User: The target is a DUF5062 domain-containing protein from Photobacterium, or possibly one domain of it.

Its sequence is: MKKTKNEAKLLKKALEIGFAFAKKQGFGDLDRSVGSTDRVECIYRLLVDCKQITPLAVDQEDGVHMKHKLVLWISRLLPPDHELLN

The starting binder is an antibody Fv: VH: EVQLVESGGGLVKPGGSLRLSCAASGFTFSSYWMHWVRQTPEKRLEWVATINPDGSRTYFPDSVKGRFTISRDNAKNSLYLQMNSLRAEDTAVYYCARDSVDIPELSGAGMSVWGQGTTVTVSS VL: DIVMTQTPLSLSVTPGQPASISCKSSQRLVNHDGGSRVNWYLQKPGQSPQLLIYYTDIRFSGVPDRFSGSGSGTDFTLKISRVEAEDVGVYYCMQYSRYPYTFGGGTKVEIK

Modelled complex:
Amino acid sequence: MKKTKNEAKLLKKALEIGFAFAKKQGFGDLDRSVGSTDRVECIYRLLVDCKQITPLAVDQEDGVHMKHKLVLWISRLLPPDHELLN
Amino acid sequence: EVQLVESGGGLVKPGGSLRLSCAASGFTFSSYWMHWVRQTPEKRLEWVATINPDGSRTYFPDSVKGRFTISRDNAKNSLYLQMNSLRAEDTAVYYCARDSVDIPELSGAGMSVWGQGTTVTVSS
Amino acid sequence: DIVMTQTPLSLSVTPGQPASISCKSSQRLVNHDGGSRVNWYLQKPGQSPQLLIYYTDIRFSGVPDRFSGSGSGTDFTLKISRVEAEDVGVYYCMQYSRYPYTFGGGTKVEIK
């Protein structure tokens, strides 16, 4: 698994955008209904369900790989001049 | 069906101005980053402008910066390109293009859906 | 500005045979995750360009699996495993790693 520059900040951004996306999709304010440790899994599963990312292999569905999957998702789609990518 | 229809092309003299329009339908226009791309008579493709969903950010190459303005009216599902101080090298087919993702903070993968184009000819 | 140089300028291919198009960038195109923001487009005769591949190797929706992309750094390739008559047109690469976005000069693909 490759390390990504600014990974913690990118993860925070991915979660912010993911919860805003959840509201837009009609899931309400999911951020208020999950605990802090469950936020990554919540957004990961949302993005898989909405076909924004492909699911991890079953033997790799853990917190470390989910975090990385979210970081990769946001890294590919943020504007190229975004501060977190430079 | 996703559709982008450009209009407003025509013949204009050097130094003149022209405004292009792009009518969008079949998707939530206000959620997408939008672009203008032109194709020269030599068939080269050149990116011309980008605008984010709420219009607060715009981007241009140096070749048109200061002469062209991109804008959008989300209530009318319309994208615009105002071209001033036109030059012979601005002669091209101008395409309106939608980005790939409907999440406003994400610019996505660049031009994914293109219109049919409108022809601009700058000649004496 | 990043220059994208395509080779060859044209290809004449027997139907059913493979084709390969190269695109080289004047600077390394390495995104934060190690991948590259490079797209491939096809412009069929009389049509506007259509997206085939984005982010180096991801096929756009509805694109046949005979199209594949690869590459890293400065070297990128589009491959067509078996060329069909409908694949005729001009292929362009594009980078969107940095503004201004820039296209390659195009590769014309014909059936012989």

Where does it sit on the target?

Reply: The site is mostly helical, combining a hydrophobic patch around I17, F21 and L77 with a loop running from L78 to D81. Heavy-chain CDR3 covers the patch, while the light chain meets the helix end and loop. All structures and outcomes here are computed predictions, not laboratory measurements. Target residues have no prefix, and H: and L: mark the binder's heavy and light chains, each numbered sequentially.

User: What happens with H:G108->W and L:S97->E?

Reply: This candidate is predicted to be strongly deleterious relative to the parent, meaning the best design so far. In the parent, H:G108 forms a backbone hydrogen bond with L77, and L:S97 only grazes P80. The candidate cannot be placed reliably on the target, so its contacts are unknown, and neither edit can be blamed alone.

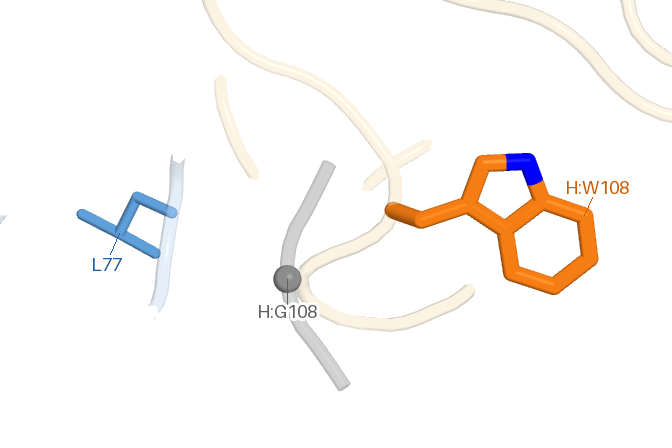
H:G108->W beside target L77, with the old side chain gray, the new one orange and target residues blue. Throughout, dashed lines are the polar contacts of just the one model drawn; the text counts only contacts that most of the models share.

User: How about H:P104->N with L:R37->Y?

Reply: The pair is predicted to impair binding severely. H:P104 has no consistent contact, but L:R37 hydrogen-bonds to the backbone of S75 and L78. Tyrosine probably cannot reproduce that bridge, although no dependable bound structure is available to show it.

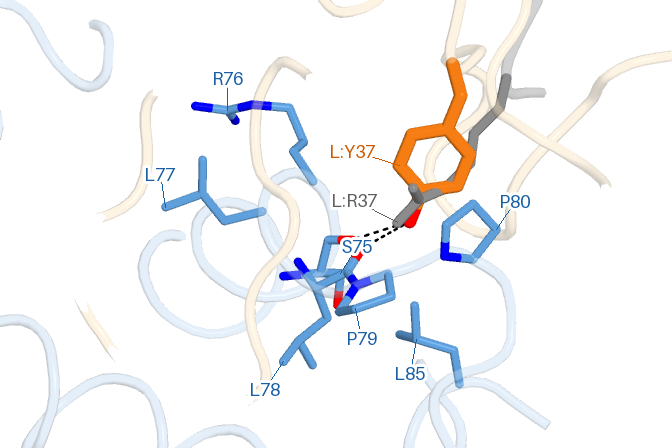
L:R37->Y near target S75 through P80.

User: And H:S107->T with L:R37->W?

Reply: These are also predicted to be strongly deleterious, so the starting design remains the parent. H:S107 pairs its backbone with that of L77 and rests on P79. The new arrangement is uncertain, but removal of the arginine is a suspect shared with the previous candidate.

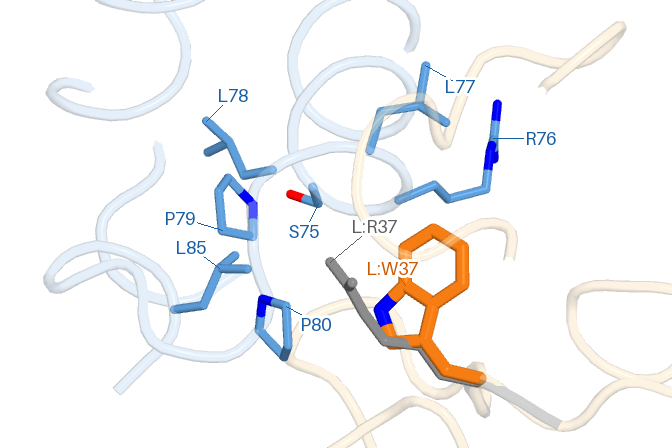
L:R37->W laid onto the parent's pose, near target S75 through P80.

User: What about H:S107->T, H:G108->Y and L:H32->I?

Reply: Together they are predicted to improve binding, and this candidate becomes the parent. H:T107 keeps the serine's contacts, while H:Y108 trades the backbone bond with L77 for packing against it. L:I32 retains T4 and meets S75 instead of L85. Elsewhere, L:D33 gains contact with R76 and H:L106 loses I74. No edit earns individual credit, but threonine at H:107 is evidently tolerated here.

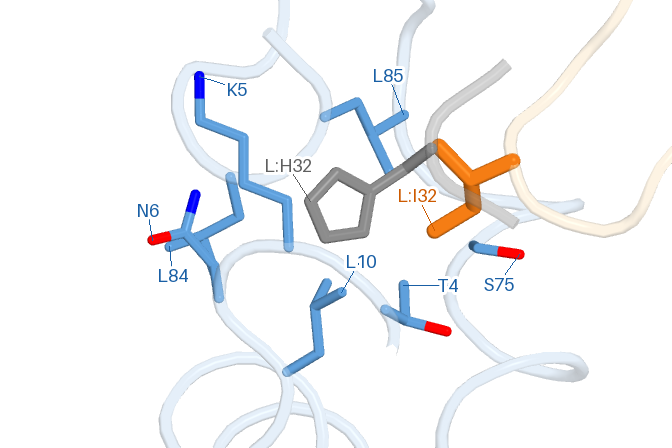
L:H32->I among target T4, S75 and L85.

User: What do H:Y108->G and H:A109->Y do?

Reply: They are predicted to be beneficial, and both carry forward. The restored glycine regains its backbone bond with L77, and H:Y109 brushes that leucine where alanine has no stable contact. H:V101 also meets L77, and H:S31 and the H:D102 backbone gain hydrogen bonds to K24, though some packing on K24, R76 and P80 disappears. Moving the tyrosine along may let the loop keep both the bond and a ring near L77.

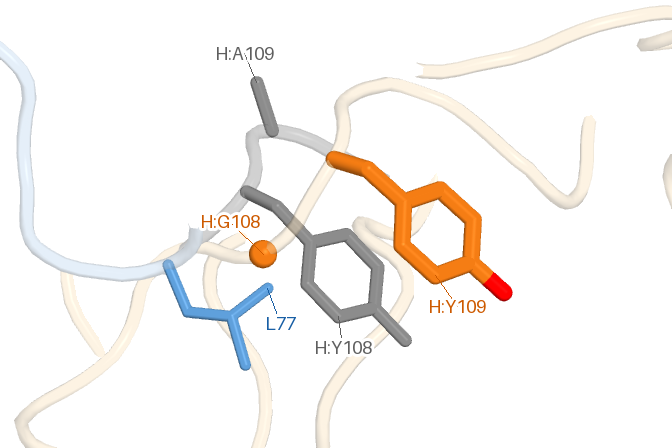
H:Y108->G and H:A109->Y beside target L77.

User: How do H:E105->Q, H:G108->P and L:S97->L fare?

Reply: The combination is predicted to impair binding greatly. H:Q105 replaces a like-charge approach to E16 with a hydrogen bond, but gives up a salt bridge to K13. H:P108 touches L77 without the backbone bond, plausibly because proline lacks an amide hydrogen and restricts the loop. L:L97, like serine, only skims P80, and the bond from H:S31 to K24 is lost.

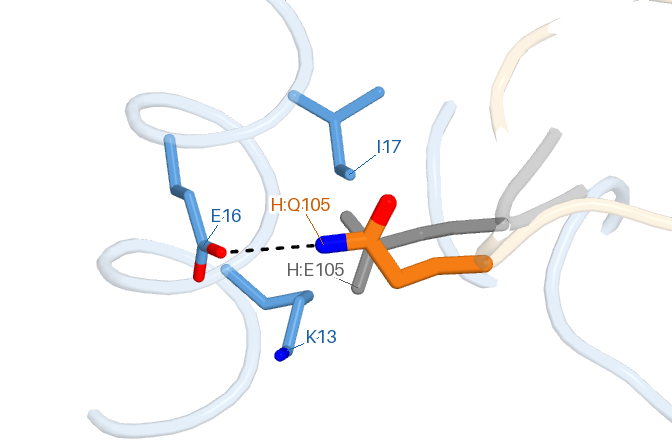
H:E105->Q near target K13, E16 and I17.

User: What about L:S97->V alone?

Reply: It is predicted to be beneficial and joins the parent. Valine, like serine, hardly reaches P80, so direct contact does not explain the gain. Elsewhere, H:Y109 settles against L77 and L:R37 against R76, while H:T107 loses P79 and a hydrogen bond to L77 but keeps their backbone pairing. The effect may be indirect.

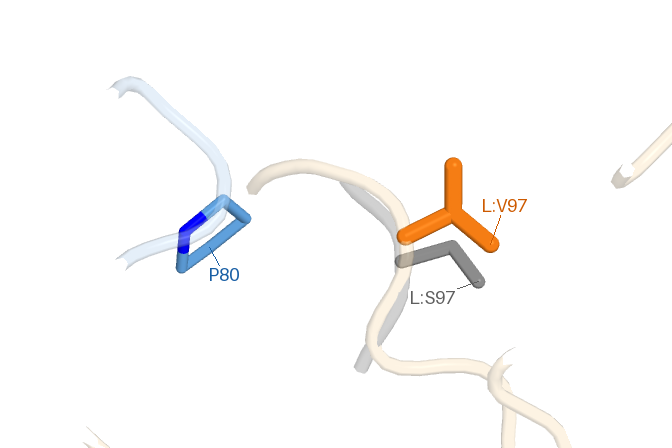
L:S97->V beside target P80.

User: What follows from H:Y59->V, L:D33->I and L:Y55->L?

Reply: This set is predicted to be strongly deleterious. H:V59 loses the tyrosine's hydrogen bond and packing with D81. L:I33 keeps L72 and adds L10, V71 and S75, but forfeits the salt bridge to R76. L:L55 stays against R76 and adds a backbone hydrogen bond, and H:R57 gains a salt bridge to D81. The lost polar contacts may outweigh these additions.

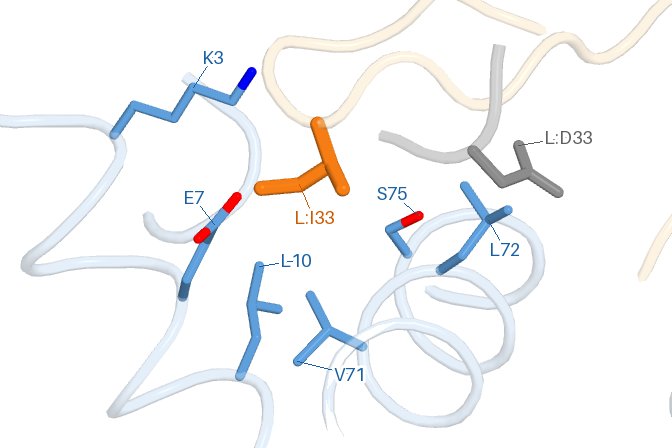
L:D33->I near target L10, V71, L72 and S75, with the parent laid onto the candidate's pose.

User: And H:S31->D, L:N31->W and L:Y55->Q?

Reply: They are predicted to impair binding sharply. In the parent, H:S31 hydrogen-bonds to K24, L:N31 does so to S75, and L:Y55 lies against R76. Tryptophan may fit poorly in the asparagine's polar setting, but without a trustworthy placement the cause stays open.

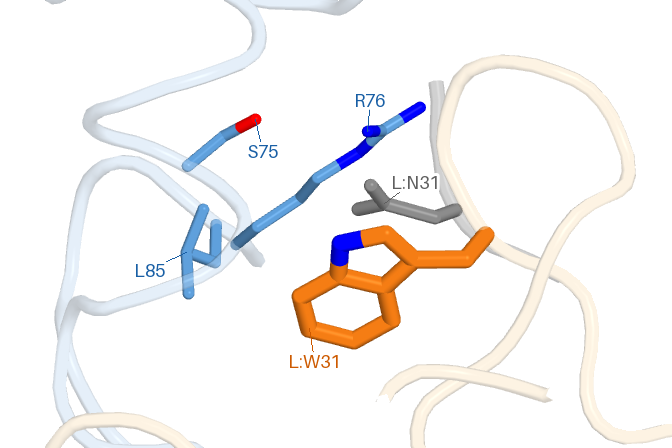
L:N31->W near target S75, R76 and L85.

User: How does H:P104->E with L:Y99->I compare?

Reply: It is predicted to be highly deleterious, with no clear bound arrangement. H:P104 only grazes K24, whereas L:Y99 covers P80 and D81. Aromatic faces suit proline rings, so losing the tyrosine is a plausible cost, as is loosening the heavy-chain loop.

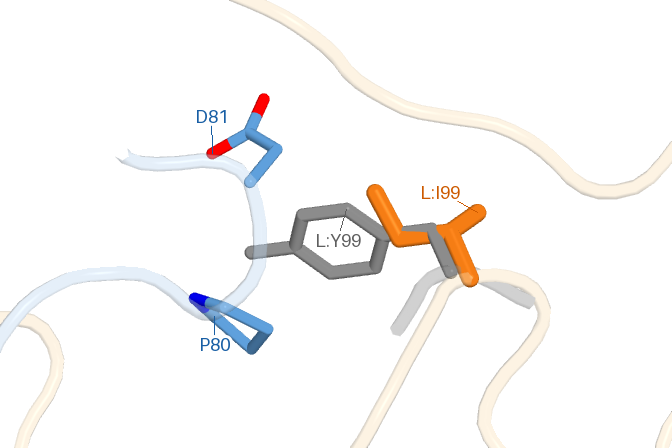
L:Y99->I beside target P80 and D81.

User: What about L:I32->V, L:Y96->I and L:Y99->H?

Reply: This candidate is predicted to be deleterious, though less drastically. L:V32 meets T4, K5 and L85 instead of L72 and S75, and L:N31 loses its bond to S75. L:I96 keeps a faint contact with P80 but not R76, while L:H99 holds P80 without D81. Thinner coverage of both helix and loop may account for the decline.

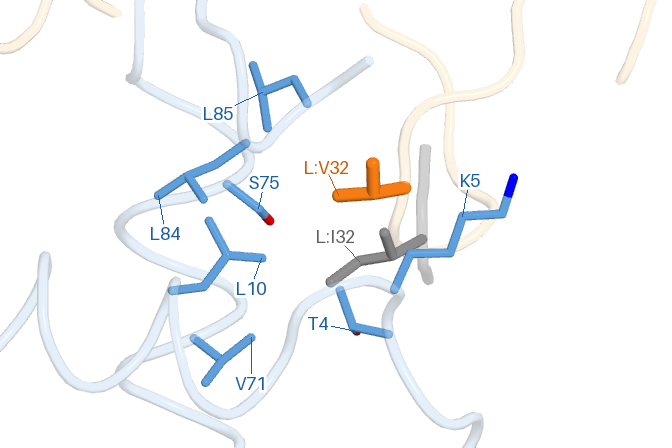
L:I32->V among target T4, K5, S75 and L85.

User: What happens with H:E105->Q, L:I32->S and L:R37->Y?

Reply: These edits are predicted to impair binding severely. The parent's H:E105 rests on I17, L:I32 on L72 and S75, and L:R37 bonds to the backbone of S75, R76 and L78. The new contacts cannot be assigned, as in the earlier candidates lacking this arginine.

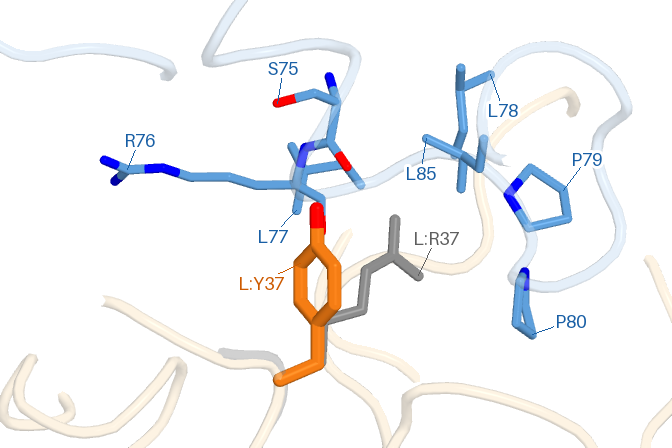
L:R37->Y laid onto the parent's pose, near target S75 through P80.

User: And L:R37->F by itself?

Reply: That alone is predicted to be strongly deleterious and leaves no reliable placement, which isolates the arginine's importance. Backbone carbonyls exposed at a helix end suit a positively charged hydrogen-bond donor. Phenylalanine offers neither charge nor donor, and tyrosine and tryptophan probably cannot span S75, R76 and L78 as arginine does.

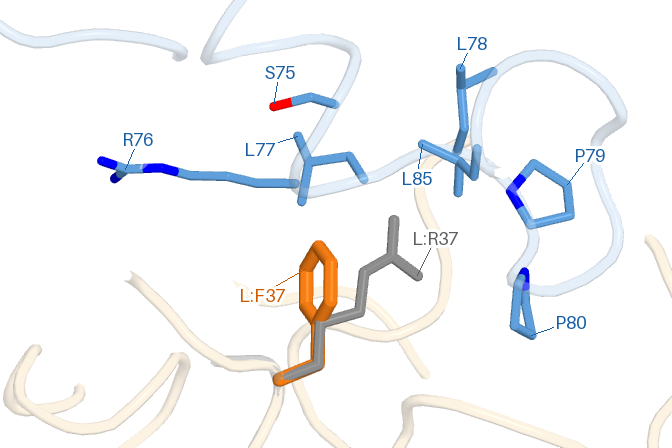
L:R37->F laid onto the parent's pose, near target S75 through P80.

User: How about H:S31->D, H:T107->M and L:N31->I?

Reply: Together they are predicted to impair binding greatly. H:D31 turns the hydrogen bond with K24 into a salt bridge, and H:M107 keeps the L77 backbone bond while reaching P79 and P80. However, L:I31 exchanges its S75 hydrogen bond for packing on R76, and L:I32 leaves L72 and S75 for L85. That light-chain shift may be the cost, though it is not isolated.

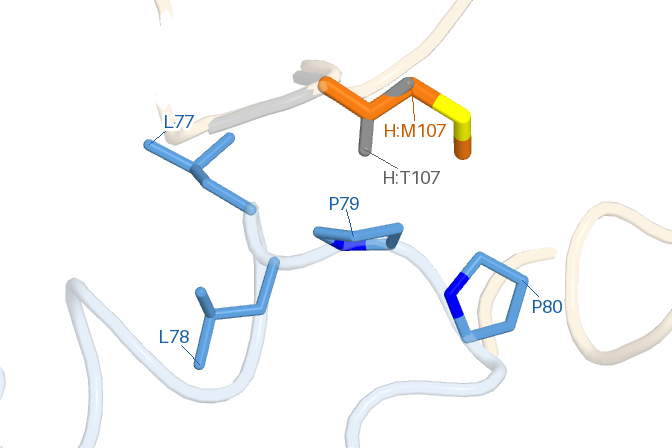
H:T107->M beside target L77 through P80.

User: What about H:P104->Q, L:I32->L and L:Y99->R?

Reply: This candidate is predicted to impair binding severely. In the parent, H:P104 skims K24, L:I32 lies against L72 and S75, and L:Y99 covers P80 and D81. The new pose is too uncertain to read. Losing the proline, the aromatic ring or the isoleucine's fit could each contribute.

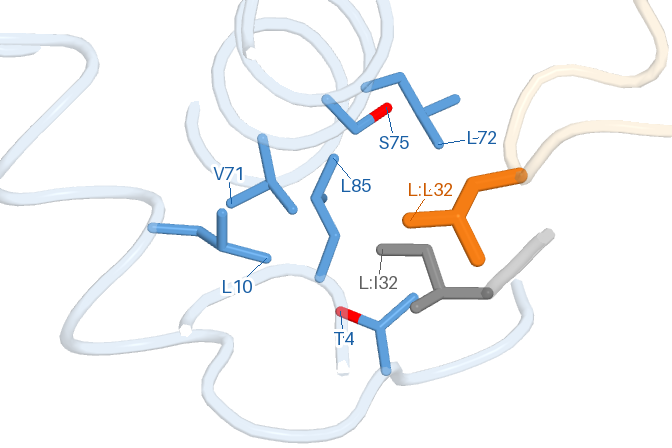
L:I32->L among target T4, L72, S75 and L85.

User: What do H:T107->W, L:G34->R and L:Y101->L do?

Reply: They are predicted to be highly deleterious. H:W107 retains the L77 backbone bond and adds P79 and P80, while L:L101 loses the tyrosine's contact with P80. L:R34 merely brushes R76, where glycine has no lasting contact. H:V101 also loses L77, and H:I103 and H:L106 lose W73, suggesting that the heavy-chain loop sits less snugly.

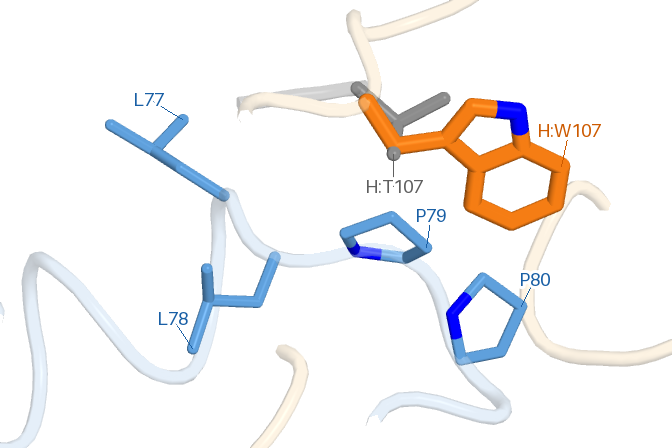
H:T107->W beside target L77 through P80.

User: Which design is best overall?

Reply: It is the parent carrying H:S107->T, H:A109->Y, L:H32->I and L:S97->V, with glycine restored at H:108. These edits together are predicted to improve binding greatly over the start, and the interface is modelled with confidence.

Its sequence is: VH: EVQLVESGGGLVKPGGSLRLSCAASGFTFSSYWMHWVRQTPEKRLEWVATINPDGSRTYFPDSVKGRFTISRDNAKNSLYLQMNSLRAEDTAVYYCARDSVDIPELTGYGMSVWGQGTTVTVSS VL: DIVMTQTPLSLSVTPGQPASISCKSSQRLVNIDGGSRVNWYLQKPGQSPQLLIYYTDIRFSGVPDRFSGSGSGTDFTLKISRVEAEDVGVYYCMQYVRYPYTFGGGTKVEIK

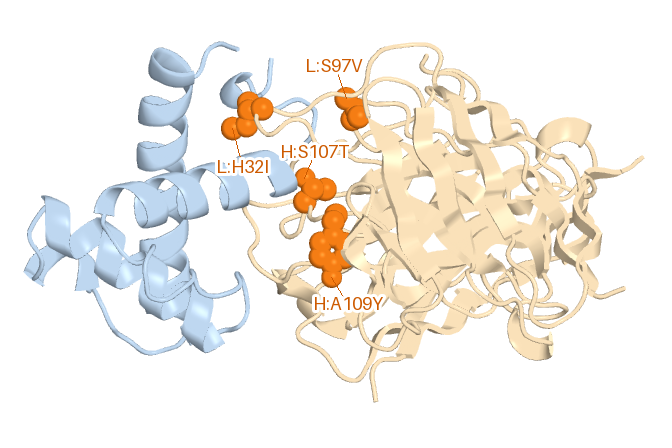
The whole final complex, with the target pale blue, the binder pale orange and side chains that differ from the start as orange spheres.

User: What does this target want from a binder?

Reply: The predictions favor arginine at L:37 most clearly, bonding to the backbone of S75, R76 and L78. On the hydrophobic patch they favor aliphatic side chains, with H:I103 against F21 and W73, and H:L106 among I17, W73, I74, L77 and L78. Threonine at H:107 and glycine at H:108 pair with the L77 backbone, while H:V101 and H:Y109 rest against that leucine.

Around this core, the favored design covers P79 through D81 with the rings of H:W33, H:Y59, L:Y99 and L:Y101. It offers polar partners in H:S31 for K24, L:N31 for S75 and L:D33 for R76, with isoleucine at L:32 beside L72 and valine at L:97 perhaps helping indirectly.

The predictions disfavor aromatic replacements for L:R37. Less certainly, because those edits come in groups, they also disfavor proline or tryptophan at H:108, bulky residues at H:107, hydrophobic replacements for L:N31 or L:D33, and removing the tyrosines around P80 and D81.